A phenylalanine on one of the target's helices, flanked by alanine, leucine and valine, marked one end of the binding site on this redoxin domain-containing protein from an Acidobacteriota bacterium. The starting design was a helical minibinder of 83 residues. All structures and binding outcomes here were computed, not measured.

Target: MKFHRLLMAALAILLLSPTFKAMSQPGADAPGFAKAAEFELKDQYDKSSAYRFPKQKLTVLTFGDRKGSEQIEGWVKPLWDRYQDKIDQKGVAMLSSVPSFARGLVRRIFKSQVKYSVLLDWSGDVSKSYGCKGGVANLFVIDRDGRIVMKLTGPATQSELAKVFNQLDKMLQ

Starting binder: MKLSKKERDGTMAGAFLIVEEKMEAFNEALEKNKHLLALSDDEARAKAREELKKVFPDVFEGLTEEEREEFVEDFLDEIRRNA

Backbone model:
């Protein structure tokens, strides 16, 4: 039996972590190089959206739970007004606090009350893989190759919106 | 900073607020209506429809007739799961 060889191979993979490389060159290695987690979620209409890279459009994802959702329209409205369908824009509802027996009710509330497509993260696994914070809006600007080039949390201010606009405009050139 | 009621209309924030307000009423409706399983399918649907209209009038009014029928069937299915 080659039981010990499989264990040794698993340990070798763990020892080759890229974290040591990322810490050796400050400034050149940090901004915008994290890869966005790939995922598939359904919206309130039970339509699936898959986020796998590369993609033809730039992507802006905005995550929020109950409290964080109060900050989302300050981001979504100006971004929609400026870019419309030129970029792939999607809201994600962080719904891990909803017990399973209520998921059907919650889906129908979103369906009746929100006319735009919102992805439903029932398990919280997608928001966790993006490192989302509870209680705030979490905004991600993702390039066509799946690199997270900006991550912002909290309410949209004029200066924060300007940073996002400048980044998106540069990338759309 | 809290959004006004008008600013919440049609938004994710508005939907989350309704979820918060309606969660306990939904659980109570499931418990209260277990007896519907003893009725014919047509009678159970009609009574479930009236119950959902009464408990969730704004949600029910925001749905198409096809979506309302799906909501009724999901409600009855959830009662079956808990019976």
């Amino acid at each position: 039996m080659k039981f010990h060889r499989l264990l040794m191979a698993a340990l070798a993979i763990l020892l080759l972590s890229p974290t040591f490389k990322a810490m050796s060159q400050p400034g050149a290695d940090a901004p915008g190089f994290a890869k966005a987690a790939e995922f598939e979620l359904k919206d309130q209409y039970d339509k699936s959206s898959a986020y796998r890279f590369p993609k033809q459009k730039l992507t802006v994802l905005t995550f929020g739970d109950r409290k964080g959702s109060e900050q989302i329209e300050g981001w979504v409205k100006p971004l929609w007004d400026r870019y419309q369908d030129k970029i792939d824009q999607k809201g994600v509802a962080m719904l891990s606090s909803v017990p399973s027996f209520a998921r059907g009710l919650v889906r129908r509330i979103f369906k009746s009350q929100v006319k735009y497509s919102v992805l439903l993260d029932w398990s919280g696994d997608v928001s966790k893989s993006y490192g989302c914070k509870g209680g705030v809006a979490n905004l991600f600007v993702i390039d066509r190759d799946g690199r997270i080039v900006m991550k912002l949390t909290g309410p949209a201010t004029q200066s924060e919106l300007a940073k996002v606009f400048n980044q998106l405009d540069k990338m759309l050139q | 900073m809290k959004l006004s009621k008008k600013e919440r209309d049609g938004t994710m924030a508005g939907a989350f607020l309704i979820v918060e307000e309606k969660m306990e009423a939904f659980n109570e409706a499931l418990e209260k209506n277990k007896h519907l399983l003893a009725l014919s399918d047509d009678e159970a649907r009609a009574k479930a429809r009236e119950e959902l209209k009464k408990v969730f009038p704004d949600v029910f009014e925001g749905l198409t007739e096809e979506e309302r029928e799906e909501f009724v069937e999901d409600f009855l299915d959830e009662i079956r799961r808990n019976a």

The binder's first helix ran along the site, with M12 and F16 near the target's I72, A93 and F110, and F26 against the target's F101 and L105. Its fourth helix offered acidic side chains to the target's R108 and K111. Each variant was compared with the parent sequence, meaning the best design up to that point.

## Variant 1: positions 15, 67 and 71

Carrying A15P+E67A+F71L, the binder was predicted to attach less firmly. In the first helix, P15 reached the target's Q113 and V114 as well as F110, but proline lacks the backbone hydrogen that helices use for bonding. In the fourth, A67 gave up the salt bridge to the target's K111, and L71 lost the phenylalanine's hold on L105 and R108. Any of these could have been costly, and the starting sequence remained the parent.

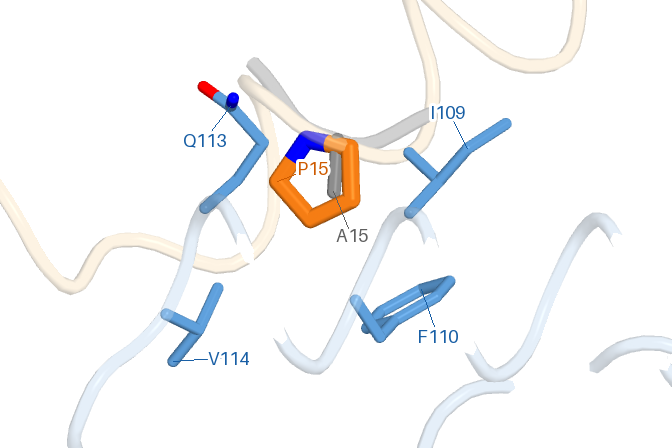
A15P beside the target's F110, Q113 and V114, with the old side chain gray, the new one orange and target residues blue. Each close-up shows one of several predicted models, with close polar atoms joined by dashes; the discussion ignores those that don't recur across predictions.

## Variant 2: positions 12, 18 and 27

According to the structural model, M12I+I18A+N27L increased binding. The methionine had spread across the target's S69, I72, G91, A93, F110 and V118, whereas I12 settled against I72, Y116 and V118. A stiffer, branched side chain may have suited that hydrophobic patch. Further along the first helix, A18 only grazed the target's I109 and Q113, and L27 gave F101 a nonpolar neighbor in place of an amide. All three swaps were carried forward.

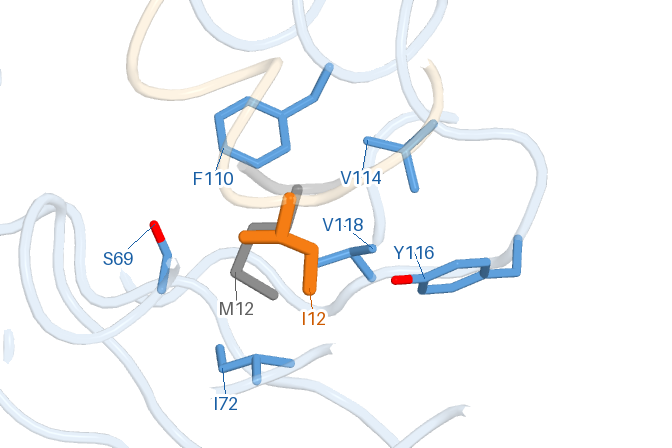
M12I near the target's I72, Y116 and V118, with the old binder laid onto the new pose.

## Variant 3: positions 59 and 78

With V59A+E78F, predicted binding went down. In the third helix, V59 had rested against the target's R108, but alanine merely brushed S112, probably being too short to fill the space. In the fourth helix, F78 met the target's F101 as glutamate had, while the binder's L27 lost touch with that ring. Neither swap was kept.

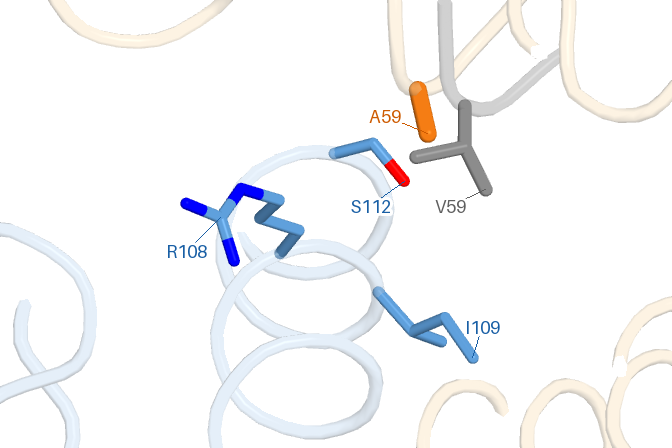
V59A near the target's R108, I109 and S112.

## Variant 4: positions 23 and 78

With M23L+E78Q installed, the design was expected to be a superior binder. Position 23 shifted from the target's A102 to P99, and the binder's F26 picked up A102. Q78 stayed against the target's F101, where a neutral amide plausibly suited the aromatic ring better than a negative charge. Their separate contributions were unresolved, and both entered the parent sequence.

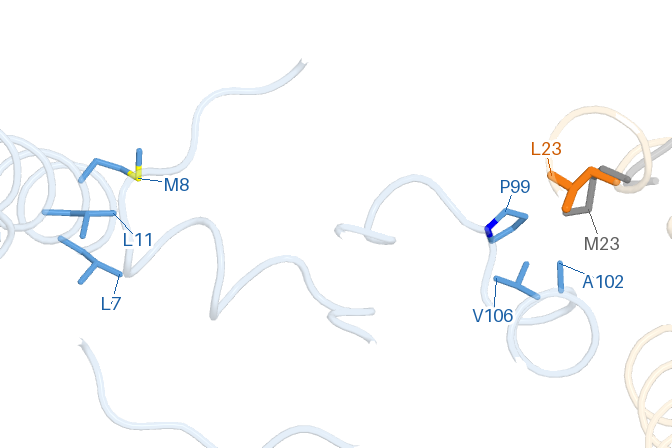
M23L among the target's P99, A102 and V106.

## Variant 5: positions 13 and 15

The computed affinity of A13P+A15L came out far behind the parent's. P13 stayed by the target's S69 and E70, and L15 added I109 and V114 to the alanine's partners, F110 and Q113. Elsewhere, the binder's I12 lost the target's V118, L23 lost P99, and R8 lost its salt bridge to E70. Extra bulk or a constrained backbone may have unseated the first helix, and the pair was dropped.

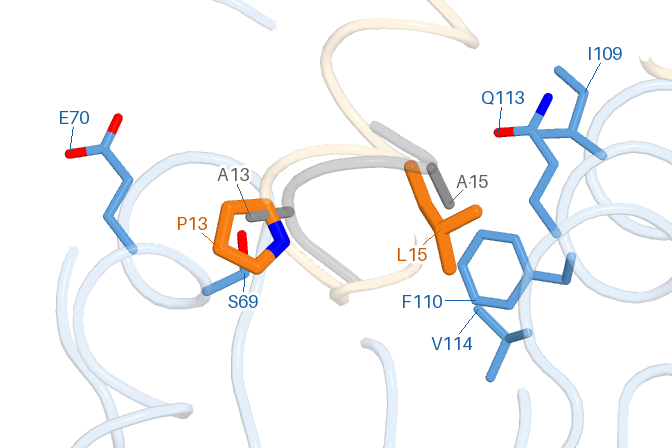
A13P and A15L beside the target's S69, E70, I109, F110, Q113 and V114, with the old binder laid onto the new pose.

## Variant 6: positions 11 and 70

For T11N+E70D, predicted affinity was essentially unaltered. In the loop before the first helix, T11 had leaned on the target's E73, while asparagine made only glancing contacts nearby. The binder's D70 exchanged a backbone hydrogen bond to the target's R108 for salt bridges with R107 and R108. Gains and losses may have canceled, and the parent sequence stood.

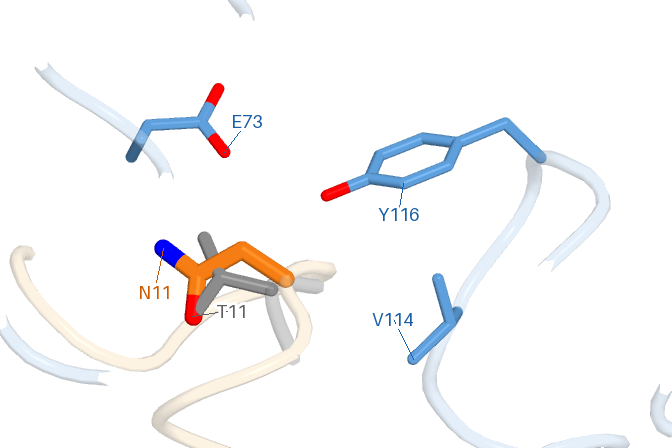
T11N near the target's E73, V114 and Y116.

## Variant 7: positions 18 and 27

Carrying A18I+L27N, the binder was predicted to attach about as firmly as its parent. Both swaps restored starting residues: I18 regained firm contact with the target's I109 and Q113, and N27 met F101 as leucine had. This suggested that M12I had supplied most of the gain in variant 2, although the background had since changed. A18 and L27 stayed.

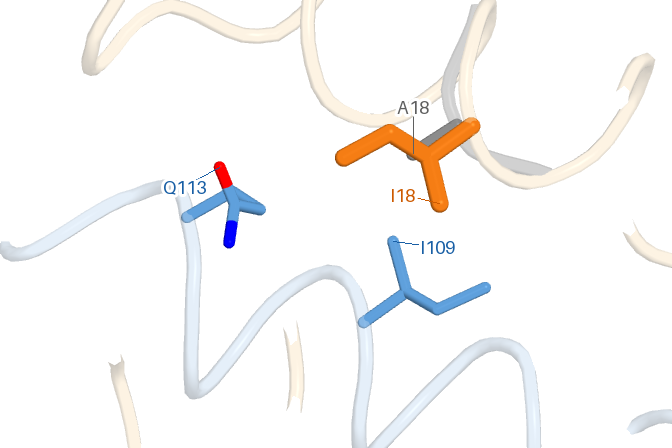
A18I beside the target's I109 and Q113.

## Variant 8: positions 22, 30 and 71

In the model, K22R+L30E+F71L sharply decreased binding. R22 kept the lysine's contact with the target's I109, but E30 abandoned F101, which leucine had helped cover. L71 retained the target's L105 and lost R108, and the binder's F56 also came away from L105. Thinner hydrophobic cover on this target helix was a likely cause, and the variant was discarded.

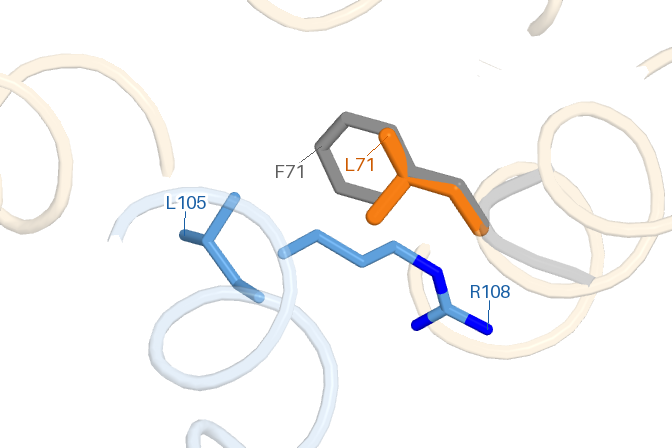
F71L beside the target's L105 and R108, with the old binder laid onto the new pose.

## Variant 9: positions 13, 16 and 70

When A13G+F16V+E70D was made, computed binding fell. The ring of F16 had reached the target's D65, R66, S69, A93, L95 and F110, and valine kept only R66, S69 and F110. Glycine, a poor helix former, scarcely met the target's S69 and E70. The binder's D70 formed a salt bridge with R108 and had been tolerated in variant 6, so the first-helix swaps were the likelier causes. None was retained.

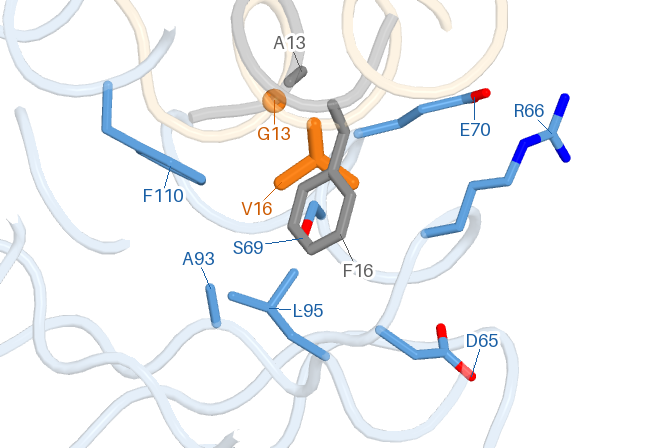
F16V and A13G near the target's D65, R66, S69, E70, A93, L95 and F110.

## Variant 10: positions 56 and 71

With F56L+F71Y in place, the design was predicted to be a much inferior binder. Both positions still touched the target's L105, and Y71 added hydrogen bonds to the backbone of G104 and L105. However, it lost R108, and the binder's F26 slipped off A102 and L105. The smaller loop residue or the added hydroxyl may have rearranged this cluster of rings, and the parent kept both phenylalanines.

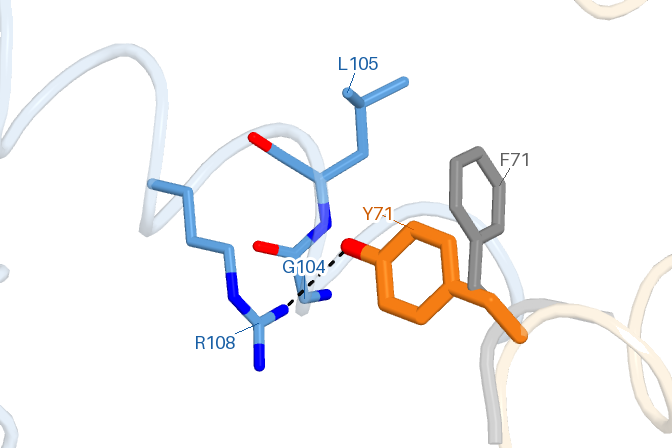
F71Y beside the target's G104, L105 and R108, with the old binder laid onto the new pose.

## Variant 11: positions 12 and 78

The modelled affinity of I12L+Q78F fell well short of the parent's. Leucine turned to the target's S69 and F110, leaving the I72, Y116 and V118 patch that isoleucine had occupied, so side-chain shape seemed to matter. F78 touched the target's F101, but the binder's F26 lost that contact. As in variant 3, the added ring may have displaced a neighbor. Both swaps were set aside.

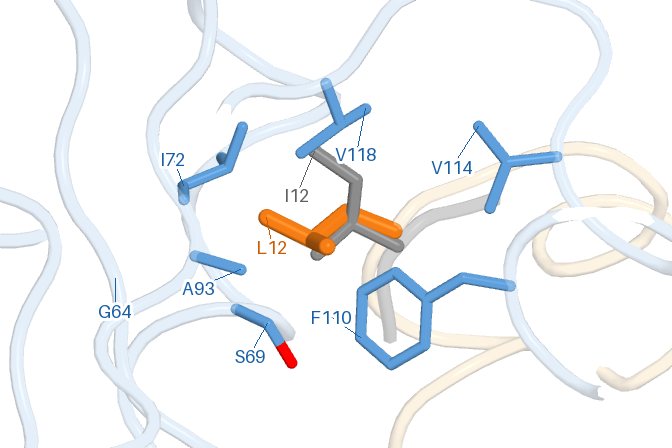
I12L among the target's S69, I72, F110 and V118.

## Variant 12: positions 19 and 59

For V19A+V59I, predicted affinity was improved. A19 kept the target's V106 but released I109, while position 59 moved from R108 onto I109. The swaps may have been complementary, with one helix making room and another filling it. The gain came despite losing the salt bridge between the binder's R8 and the target's E70. Both swaps joined the parent sequence.

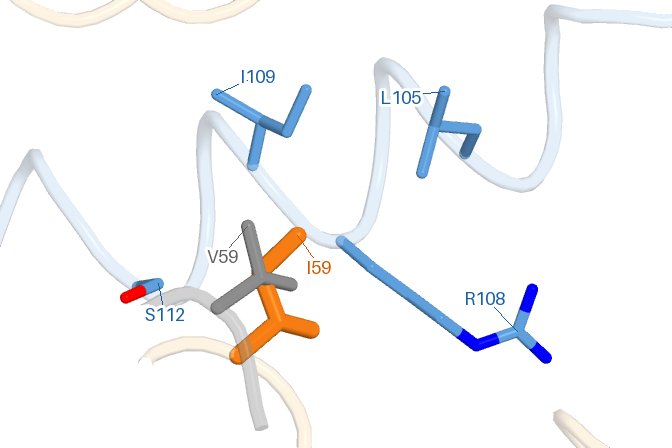
V59I near the target's L105, R108, I109 and S112.

## Variant 13: positions 8, 19 and 23

Carrying R8F+A19L+L23K, the binder was expected to attach far less firmly. F8 met the target's E70, where arginine no longer made a steady contact. L19 reached I109 as well as V106, possibly crowding the binder's I59. L23, which by now lay against the target's F101, became a lysine that only skimmed L105, putting a charge beside a hydrophobic surface. The parent was unchanged.

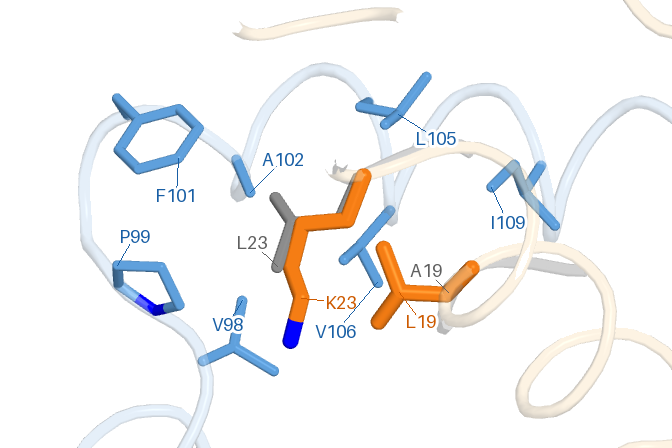
A19L and L23K near the target's F101, L105, V106 and I109.

## Variant 14: positions 26 and 56

According to the model, F26L+F56Y greatly decreased binding. L26 kept the target's F101 and L105 but missed A102, and Y56 met L105 as phenylalanine had. These modest contact changes did not explain so large a drop, though poorer packing within the binder was possible. Neither swap was adopted.

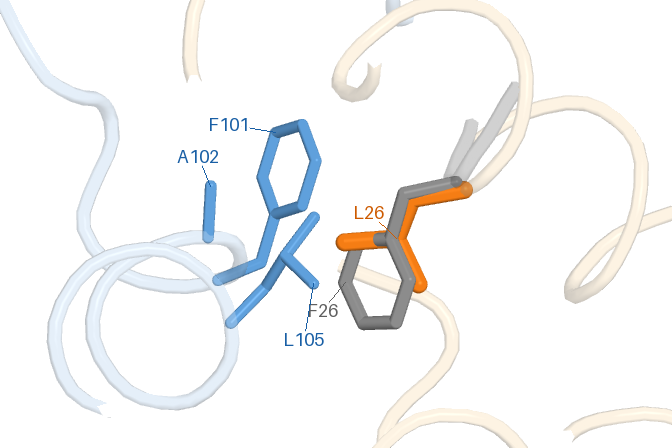
F26L against the target's F101, A102 and L105.

## Variant 15: positions 3 and 18

With L3H+A18M, predicted binding declined. Near the binder's N terminus, H3 lost the leucine's faint contact with the target's E70. M18 touched I109 in addition to Q113, while the binder's A15 lost Q113. Since the bulky I18 had been tolerated in variant 7, size alone was an unconvincing explanation, and the cause remained unclear. The swaps were not kept.

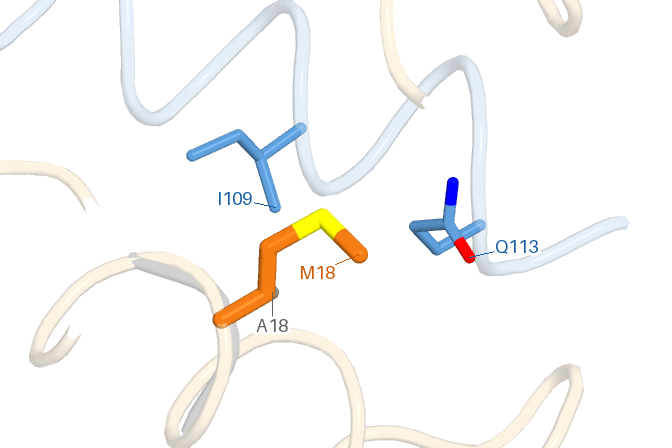
A18M beside the target's I109 and Q113.

## What the target wants

The best design was variant 12, which carried M12I+I18A+V19A+M23L+N27L+V59I+E78Q. It was predicted to bind far better than the start, with a confidently modelled interface.

Final binder: MKLSKKERDGTIAGAFLAAEEKLEAFLEALEKNKHLLALSDDEARAKAREELKKVFPDIFEGLTEEEREEFVEDFLDQIRRNA

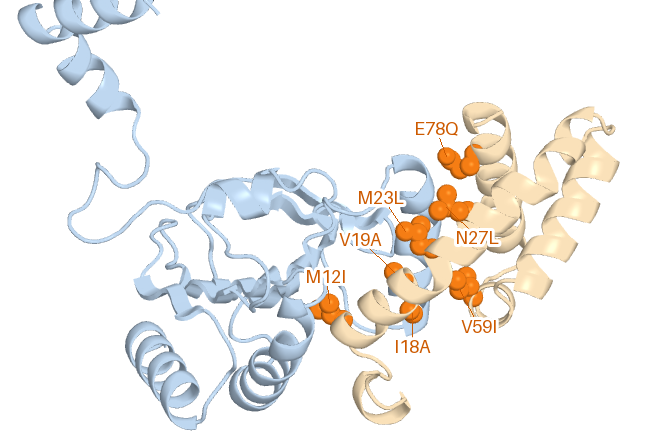
The final complex, with the target pale blue, the binder pale orange and side chains that differ from the start as orange spheres.

Because swaps always came in groups, preferences at single positions were inferences. At one end of the site, the predictions favored isoleucine at binder position 12 against the target's I72, Y116 and V118, and phenylalanine at 16 reaching A93, L95 and F110. Alanine suited the close approaches at 13 and 15, and A19 paired well with I59 around the target's V106 and I109.

At the other end, the predictions favored covering the target's F101 with the binder's L23, F26, L30 and neutral Q78, and surrounding L105 with F26, F56 and F71. Around the rim, the binder's E20, E67 and D74 formed salt bridges with the target's R66, K111 and R108, respectively. Binder positions 11, 18, 27 and 70 appeared more tolerant.

The predictions argued against proline or glycine early in the first helix, charges at 23 or 30, phenylalanine at 78, and replacing F16, F26, F56 or F71, even with leucine or tyrosine. Extra contacts at a swapped position often accompanied weaker predicted binding, so a new side chain was best judged by whether its neighbors also stayed seated.